Mutating a minibinder against a PIN domain protein

The surface covered by the binder consists of several target helices and a neighbouring loop, where hydrophobic side chains lie among charged ones. The target is a PIN domain-containing protein from the Terrabacteria group.

Target sequence: MVSVYDLKTYKPKSTDKFLFDTNILVFLYNSLNPDLNETKSEVYSNFMAEIVKSGATIYLTSLNLAEFVNVLISREYNIKKQGKDDSYQKKRDFRNSDDYTYAIEQIKPIIRRMLSTFTKLSDNFEELAIENLTNDIKIDFNDEYFNYLCNYNDIKIITDDVDYSLLNSPLEVITANKKMLI

Starting binder, 67 residues: SALRSASLALAYADLPLDMAIYEAKRKEYYGQGVTEENLKKIEQLSKEFKAALEEFKKEVEEEEARQ

In silico complex, binder last:
């Protein structure tokens, strides 16, 4: 089954390899939302600082980046469609608007920062034995894919998503989610 | 190395600040306004960035002294 470590007690080593769940990255770097859970944000932020101090590697995959950017764009679309009629569509209408152009220009520096901060990781697609997913898909497909990718590369995943506990996998999970730490 | 670690720490401090500024610009763009709580958070992140920058400068100076 997955090995689950308490983020508050795990001590990063310089040889560790980490991947942050996309939702954690969005959560950590979306700090002006008044509904933000400050305690969890602080705990995950402190752990990232410990990783940096240890000299360990934090990876970024193309899927993580694509998910992150899509989350930001979807937030812009959802704000803009408020007060529009039901026919206002993301691809046909929003993507062709001046609002989209503005949002993209503000997102570009963030993308550049992520790419300079994290170490890019190739997905090793031909080695991952992804065809095994056709036998059993228990959680979101992207999370199943990350399971295979992390196992192949000996990477520990940092996430708050309890769904990773459903996997029958040698995956190592580091979390502040108490529901996973029982 | 110490210099590489300081560089990563600086980049790490920079990303949350960039995101907070992005979020503030978005709020202004939609006419929602930036609250005092938002400004306090940006100020906090700016202080953390400045601290990381000072540590990076110190490591650059120490590396140059070794050469």
């Amino acid at each position: 089954m997955v090995s689950v470590y308490d983020l508050k007690t795990y001590k990063p080593k310089s040889t560790d390899k980490f991947l942050f769940d996309t939702n954690i990255l969005v959560f950590l770097y979306n700090s002006l939302n008044p509904d933000l859970n400050e305690t969890k944000s602080e705990v995950y932020s402190n752990f990232m600082a410990e990783i940096v101090k240890s000299g360990a590697t934090i990876y970024l995959t193309s899927l993580n980046l694509a998910e992150f950017v899509n989350v930001l764009i979807s937030r812009e679309y959802n704000i803009k469609k408020q007060g529009k009629d039901d026919s206002y569509q993301k691809k046909r209408d929003f993507r062709n608007s001046d609002d989209y152009t503005y949002a993209i220009e503000q997102i570009k520096p963030i993308i550049r920062r992520m790419l300079s901060t994290f170490t890019k990781l190739s997905d090793n697609f031909e080695e991952l034995a992804i065809e095994n997913l056709t036998n059993d898909i228990k959680i979101d497909f992207n999370d199943e894919y990350f399971n295979y990718l992390c196992n192949y590369n000996d990477i520990k995943i940092i996430t708050d998503d309890v769904d990773y506990s459903l996997l029958n996998s040698p995956l190592e999970v580091i979390t502040a989610n108490k529901k996973m730490l029982i | 190395s110490a210099l590489r670690s300081a560089s990563l720490a600086l980049a790490y401090a920079d990303l949350p600040l960039d995101m907070a500024i992005y979020e503030a610009k978005r709020k202004e763009y939609y006419g929602q306004g930036v609250t005092e709580e938002n400004l306090k958070k940006i100020e906090q992140l700016s202080k953390e960035f400045k601290a990381a920058l000072e540590e990076f400068k110190k490591e650059v100076e120490e590396e140059e002294a070794r050469q």

The binder's first helix made most of the contacts, with help from the second. All structures and outcomes here were computed, so the rankings reflect predicted interfaces and no measured affinity. A script chose the mutations, always applying them to the binder that was the running best.

The first design carried p.Tyr29Leu. Binder Tyr29 had hydrogen-bonded to target Asp99 and lain against that residue and Tyr102. The design ranked lower and could not be placed reliably on the target. Leucine has neither a hydroxyl nor an aromatic ring, and either may have been missed.

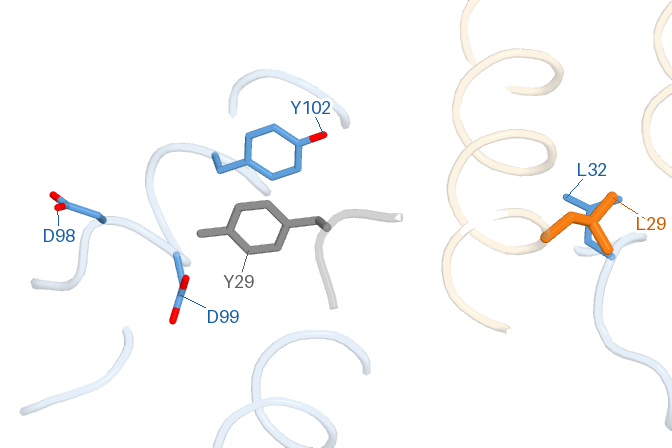
Mutation p.Tyr29Leu overlaid on the earlier pose near target Asp99 and Tyr102, with the old side chain gray, the new one orange and target residues blue. These views use one predicted model apiece and draw its polar contacts as dashes; only those that persist from model to model count as bonds in the text.

The second design combined p.Tyr22Arg and p.Tyr29Arg. Besides the Tyr29 contacts, this involved binder Tyr22, which had hydrogen-bonded to target Glu76 and rested against Gln106, Ile107 and Ile110. The pair was predicted to impair binding, and its pose was uncertain. Arginine could in principle pair with either acidic partner, but probably replaced the rings poorly.

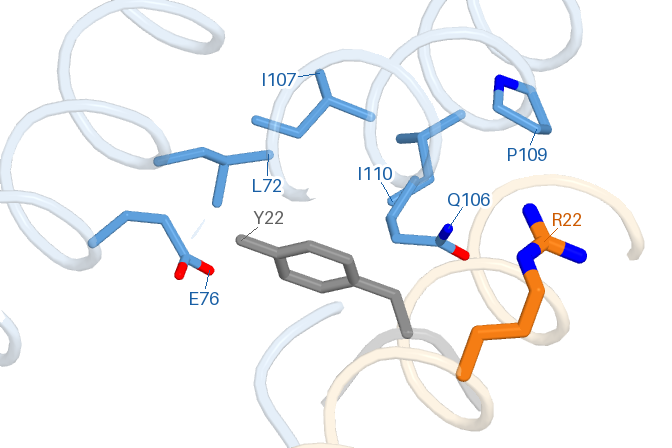
Mutation p.Tyr22Arg overlaid on the earlier pose near target Glu76, Ile107 and Ile110.

Next came p.Asp18Gln with p.Lys25Arg. Binder Asp18 had formed a salt bridge with target Arg113, while Lys25 only grazed target Tyr102 and Gln106. This design ranked higher and became the running best. Gln18 lay against Arg113 without the salt bridge, and Arg25 remained peripheral. Binder Asp14 and Leu15 lost packing against Arg113, and Leu15 also left target Phe118. These contacts do not explain the gain, and neither mutation can be credited alone.

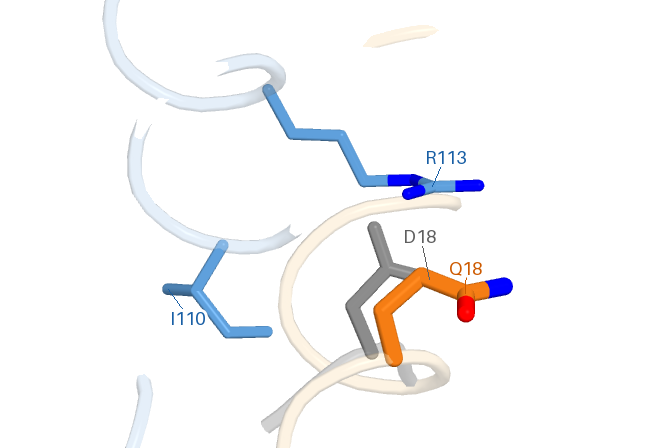
Mutation p.Asp18Gln beside target Ile110 and Arg113.

On this new background, p.Tyr29Leu was tried again, replacing the ring that met target Asp99 and Tyr102. It scored far below the running best. No dependable pose emerged, reinforcing the inference that leucine cannot do this tyrosine's work.

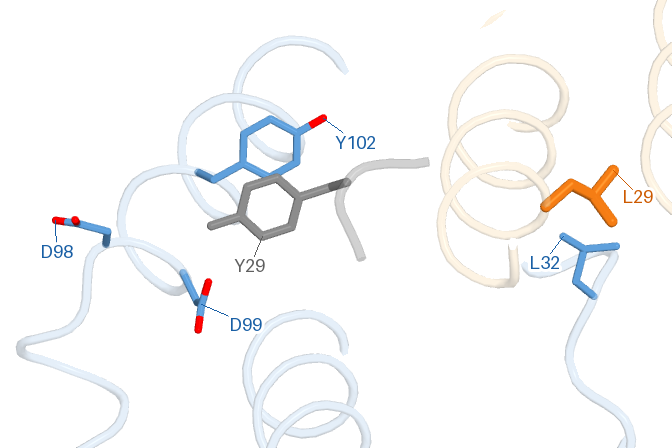
Mutation p.Tyr29Leu overlaid on the earlier pose near target Asp99 and Tyr102.

The fifth design paired p.Tyr22Leu with p.Glu23Gln. Binder Tyr22 had bonded to target Glu76 and touched Gln106 and Ile107, and Glu23 had leaned on target Leu32. The combination was computed to be strongly unfavorable, with no trustworthy placement. Losing the hydrogen bond to Glu76 is a plausible cause, though Gln23 may have contributed.

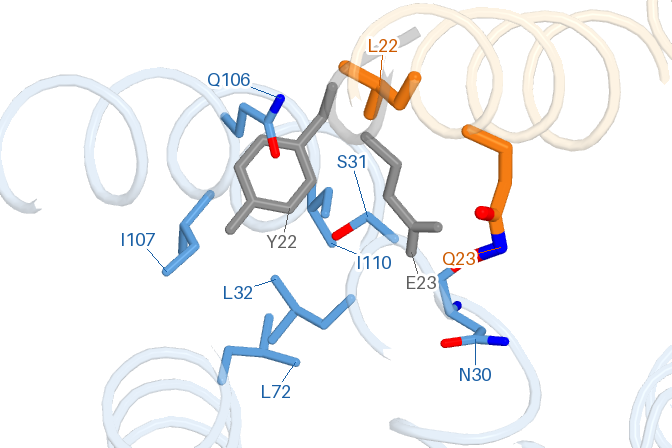
Mutations p.Tyr22Leu and p.Glu23Gln near target Leu32, Gln106 and Ile107.

In the sixth design, p.Leu15Glu accompanied p.Arg25Tyr. Binder Leu15 had nestled against target Tyr29 and Met114, whereas Arg25 hardly reached target Tyr102 and Gln106. The result ranked far lower, and its position was unresolved. Burying a carboxylate among hydrophobic residues is usually costly, although the two mutations were not separated.

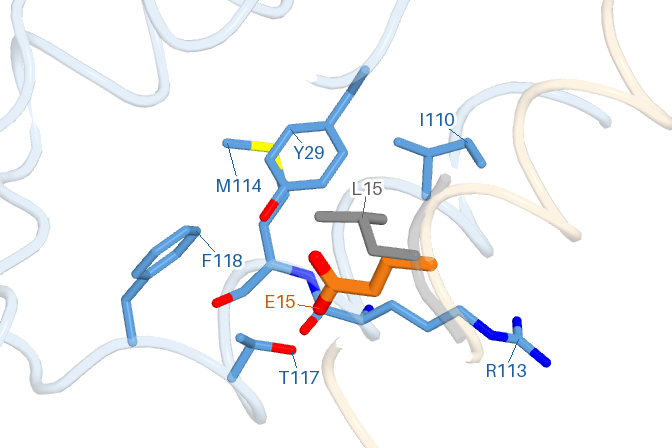
Mutation p.Leu15Glu overlaid on the earlier pose near target Tyr29 and Met114.

The mutation p.Tyr12Lys then replaced a binder ring surrounded by target Met48, Val52, Ile58, Thr117 and Phe118. A large impairment of binding was predicted, without a reliable pose. This mostly nonpolar patch probably offered little to offset a positive charge.

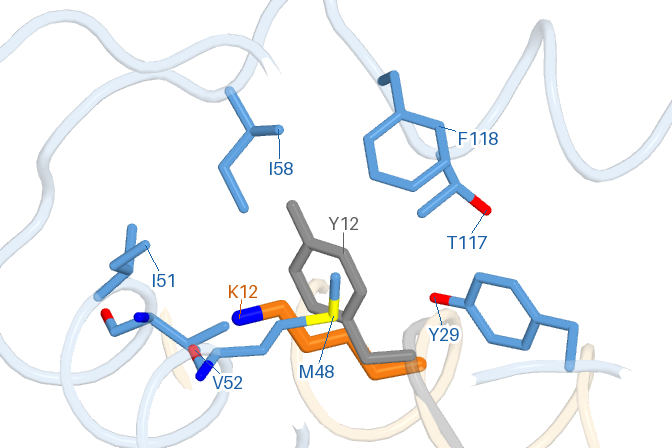
Mutation p.Tyr12Lys overlaid on the earlier pose near target Met48, Val52 and Phe118.

The eighth design joined p.Leu15Phe to p.Glu23Val, altering the binder's contacts with target Tyr29 and Met114 and with Leu32, respectively. It scored below the running best and had no secure placement. Phenylalanine may have been too bulky, or valine too short and nonpolar to stand in for glutamate.

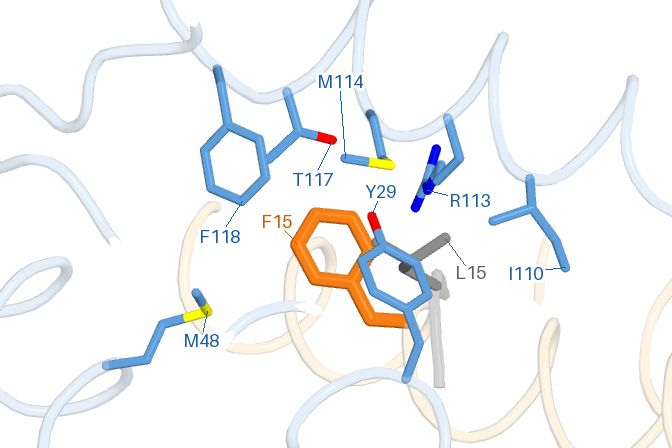
Mutation p.Leu15Phe among target Tyr29, Met114 and Phe118.

Then p.Tyr22Arg was tested alone, removing the ring that met target Glu76, Gln106 and Ile107. It ranked far lower, and the model could not settle on a pose. This substitution was thus unfavorable by itself, perhaps because a flexible, charged side chain suits the neighbouring isoleucines poorly.

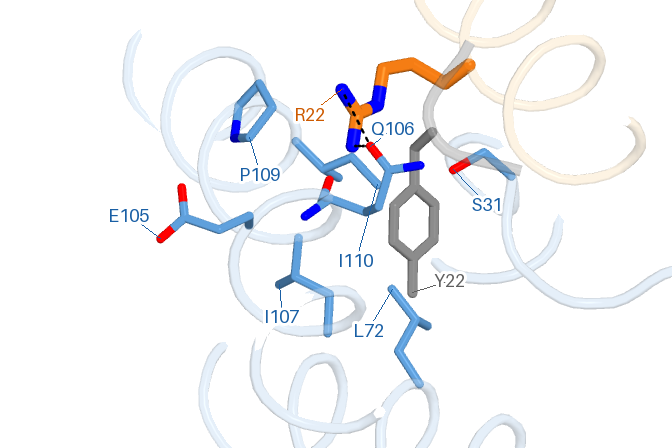
Mutation p.Tyr22Arg near target Leu72, Gln106, Ile107 and Ile110.

The tenth design brought together p.Leu15Phe and p.Met19Ile. Both original binder residues had touched target Tyr29, with Leu15 also reaching Met114 and Met19 reaching Ile110. Predicted binding was greatly impaired and the placement doubtful. Both mutations kept hydrophobic character, suggesting that shape matters here too.

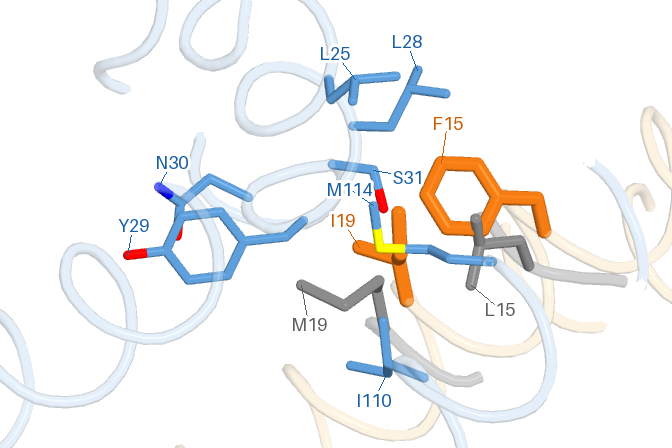
Mutations p.Leu15Phe and p.Met19Ile near target Tyr29, Ile110 and Met114.

With p.Ala9Leu, a small binder residue that merely brushed target Val52 was enlarged. The design scored far below the running best and yielded no credible pose. There may have been too little room for leucine, though the contacts do not establish this.

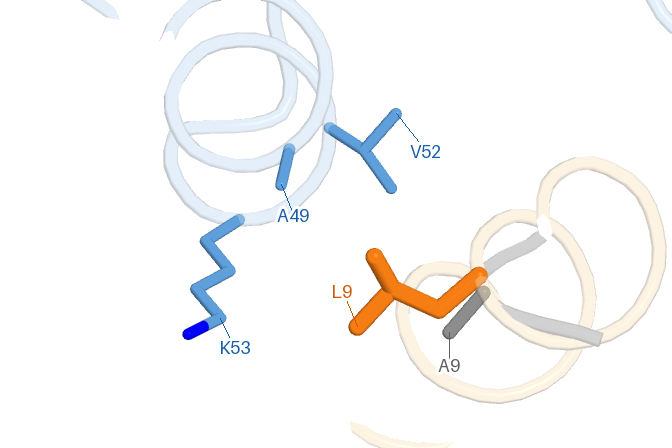
Mutation p.Ala9Leu beside target Ala49, Val52 and Lys53.

The twelfth design combined p.Tyr12Gln and p.Lys50Glu. Binder Tyr12 had occupied the patch around target Met48, Val52 and Phe118, while Lys50, on the second helix, had no persistent target contact. The pair ranked far higher and was carried forward. Gln12 hydrogen-bonded to target Tyr29 and touched Met48, and Glu50 stayed off the interface. Binder Ala20 gained contact with target Leu32, and Tyr22 with Leu72 and Ile110, while the salt bridge from binder Arg26 to target Glu76 disappeared. A smaller residue, uncharged unlike the lysine tried earlier, may have let the helix seat better, but an indirect effect of Glu50 cannot be excluded.

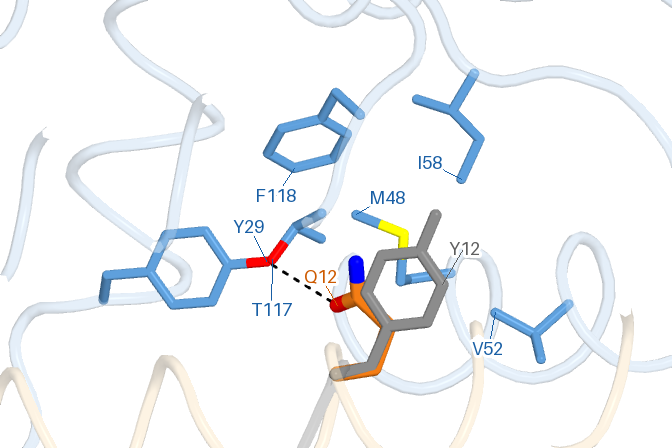
Mutation p.Tyr12Gln near target Tyr29, Met48 and Val52.

Next, p.Pro16Lys replaced a binder proline that had touched target Tyr29 and made a backbone hydrogen bond to Ser31. It was predicted to improve binding and became the running best. Lys16 kept the Tyr29 contact but not the hydrogen bond. Binder Gln12 now lay against target Tyr29, and Asp14 and Leu15 regained packing with target Arg113 and Phe118, respectively. Proline disrupts helical hydrogen bonding, so its removal may have let the helix fit more closely.

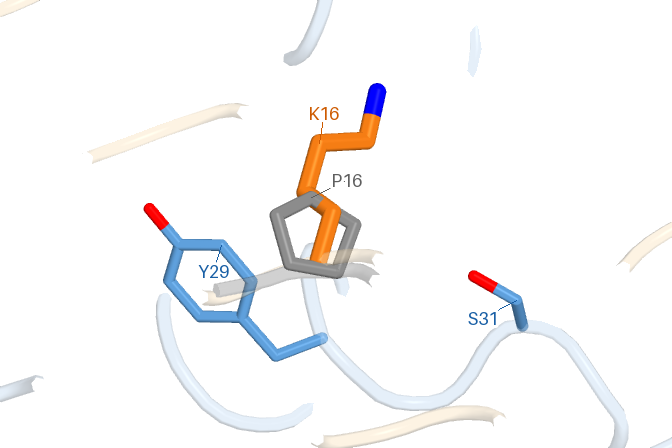
Mutation p.Pro16Lys beside target Tyr29 and Ser31.

The fourteenth design carried p.Arg4Ile and p.Tyr22Thr. Binder Arg4 had hydrogen-bonded to target Thr57 and the backbone of Gly55, and Tyr22 had bonded to Glu76 amid Leu72, Gln106, Ile107 and Ile110. The computed effect was strongly unfavorable. The binder adopted a different pose, with Ile4 against target Val52 and Thr117 and Thr22 against Leu36. Losing two widely spaced anchors probably released the original arrangement.

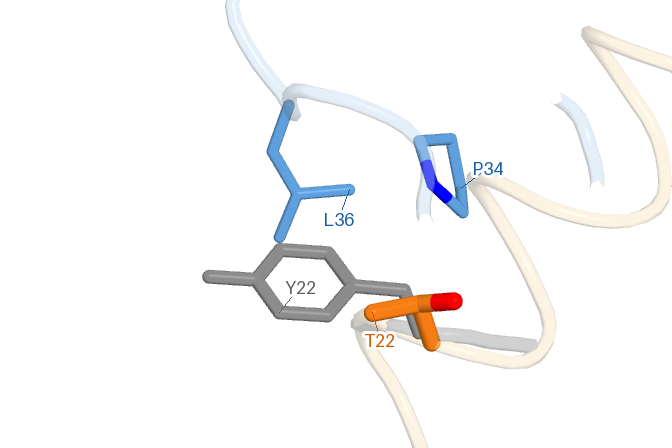
Mutation p.Tyr22Thr near target Pro34 and Leu36, with the old binder overlaid on the new pose.

Another design paired p.Leu15Gln with p.Tyr22His. Binder Leu15 had contacted target Tyr29, Met114 and Phe118, and Tyr22 had held its site beside Glu76. It ranked far lower. In an altered pose, Gln15 hydrogen-bonded to the target backbone at Phe27 and Ser31, while His22 bonded to the backbone of Leu32 and touched Pro34. These polar contacts apparently could not make up for the lost hydrophobic fit.

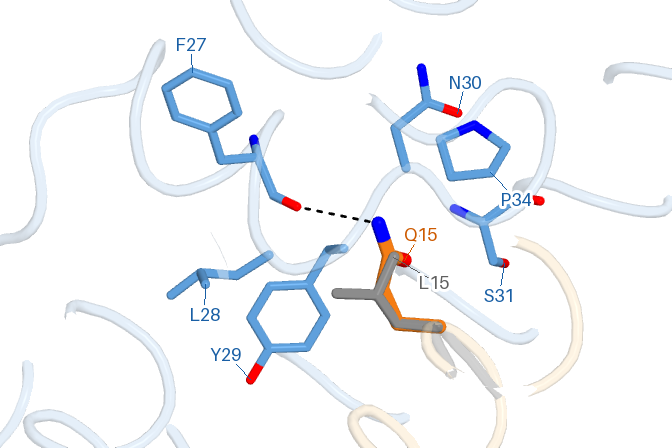
Mutation p.Leu15Gln near target Phe27 and Ser31, with the old binder overlaid on the new pose.

The mutation p.Tyr30Met replaced a binder tyrosine that had hydrogen-bonded to target Glu76 and rested on Ile79 and Lys80. The design scored far below the running best, and its pose was undetermined. Methionine offers nonpolar surface but cannot donate that hydrogen bond, which may explain the loss.

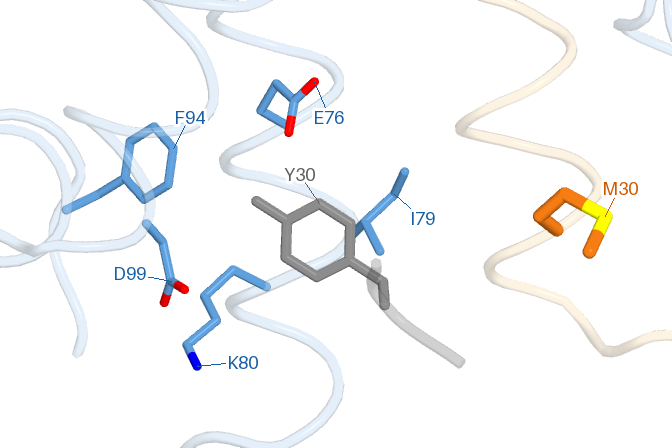
Mutation p.Tyr30Met overlaid on the earlier pose near target Glu76, Ile79 and Lys80.

The best design overall was the thirteenth, carrying p.Tyr12Gln, p.Pro16Lys, p.Asp18Gln, p.Lys25Arg and p.Lys50Glu. It ranked far higher than the start, and its interface was predicted with confidence.

Final binder: SALRSASLALAQADLKLQMAIYEARRKEYYGQGVTEENLKKIEQLSKEFEAALEEFKKEVEEEEARQ

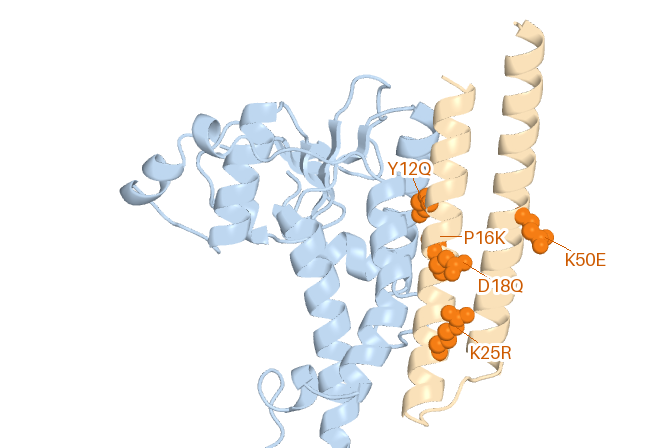
The final complex, with the target pale blue, the binder pale orange and side chains that differ from the start as orange spheres.

For this target, the predictions favor tyrosines at binder positions 22, 29 and 30, each combining ring contacts with a hydrogen bond to target Glu76 or Asp99. They favor leucine at 15 and methionine at 19 against the hydrophobic surface around target Tyr29, Ile110 and Met114, and keeping Arg4 and Glu23 for their bonds to the target backbone, although these four positions were changed only in pairs. Position 9 is best left small, and position 16 did better with lysine than proline. Neutral glutamine suited positions 12 and 18, each alongside another mutation. The predictions argue against trading away the three tyrosines, putting lysine at 12, or placing a charged, polar or bulkier side chain at 15.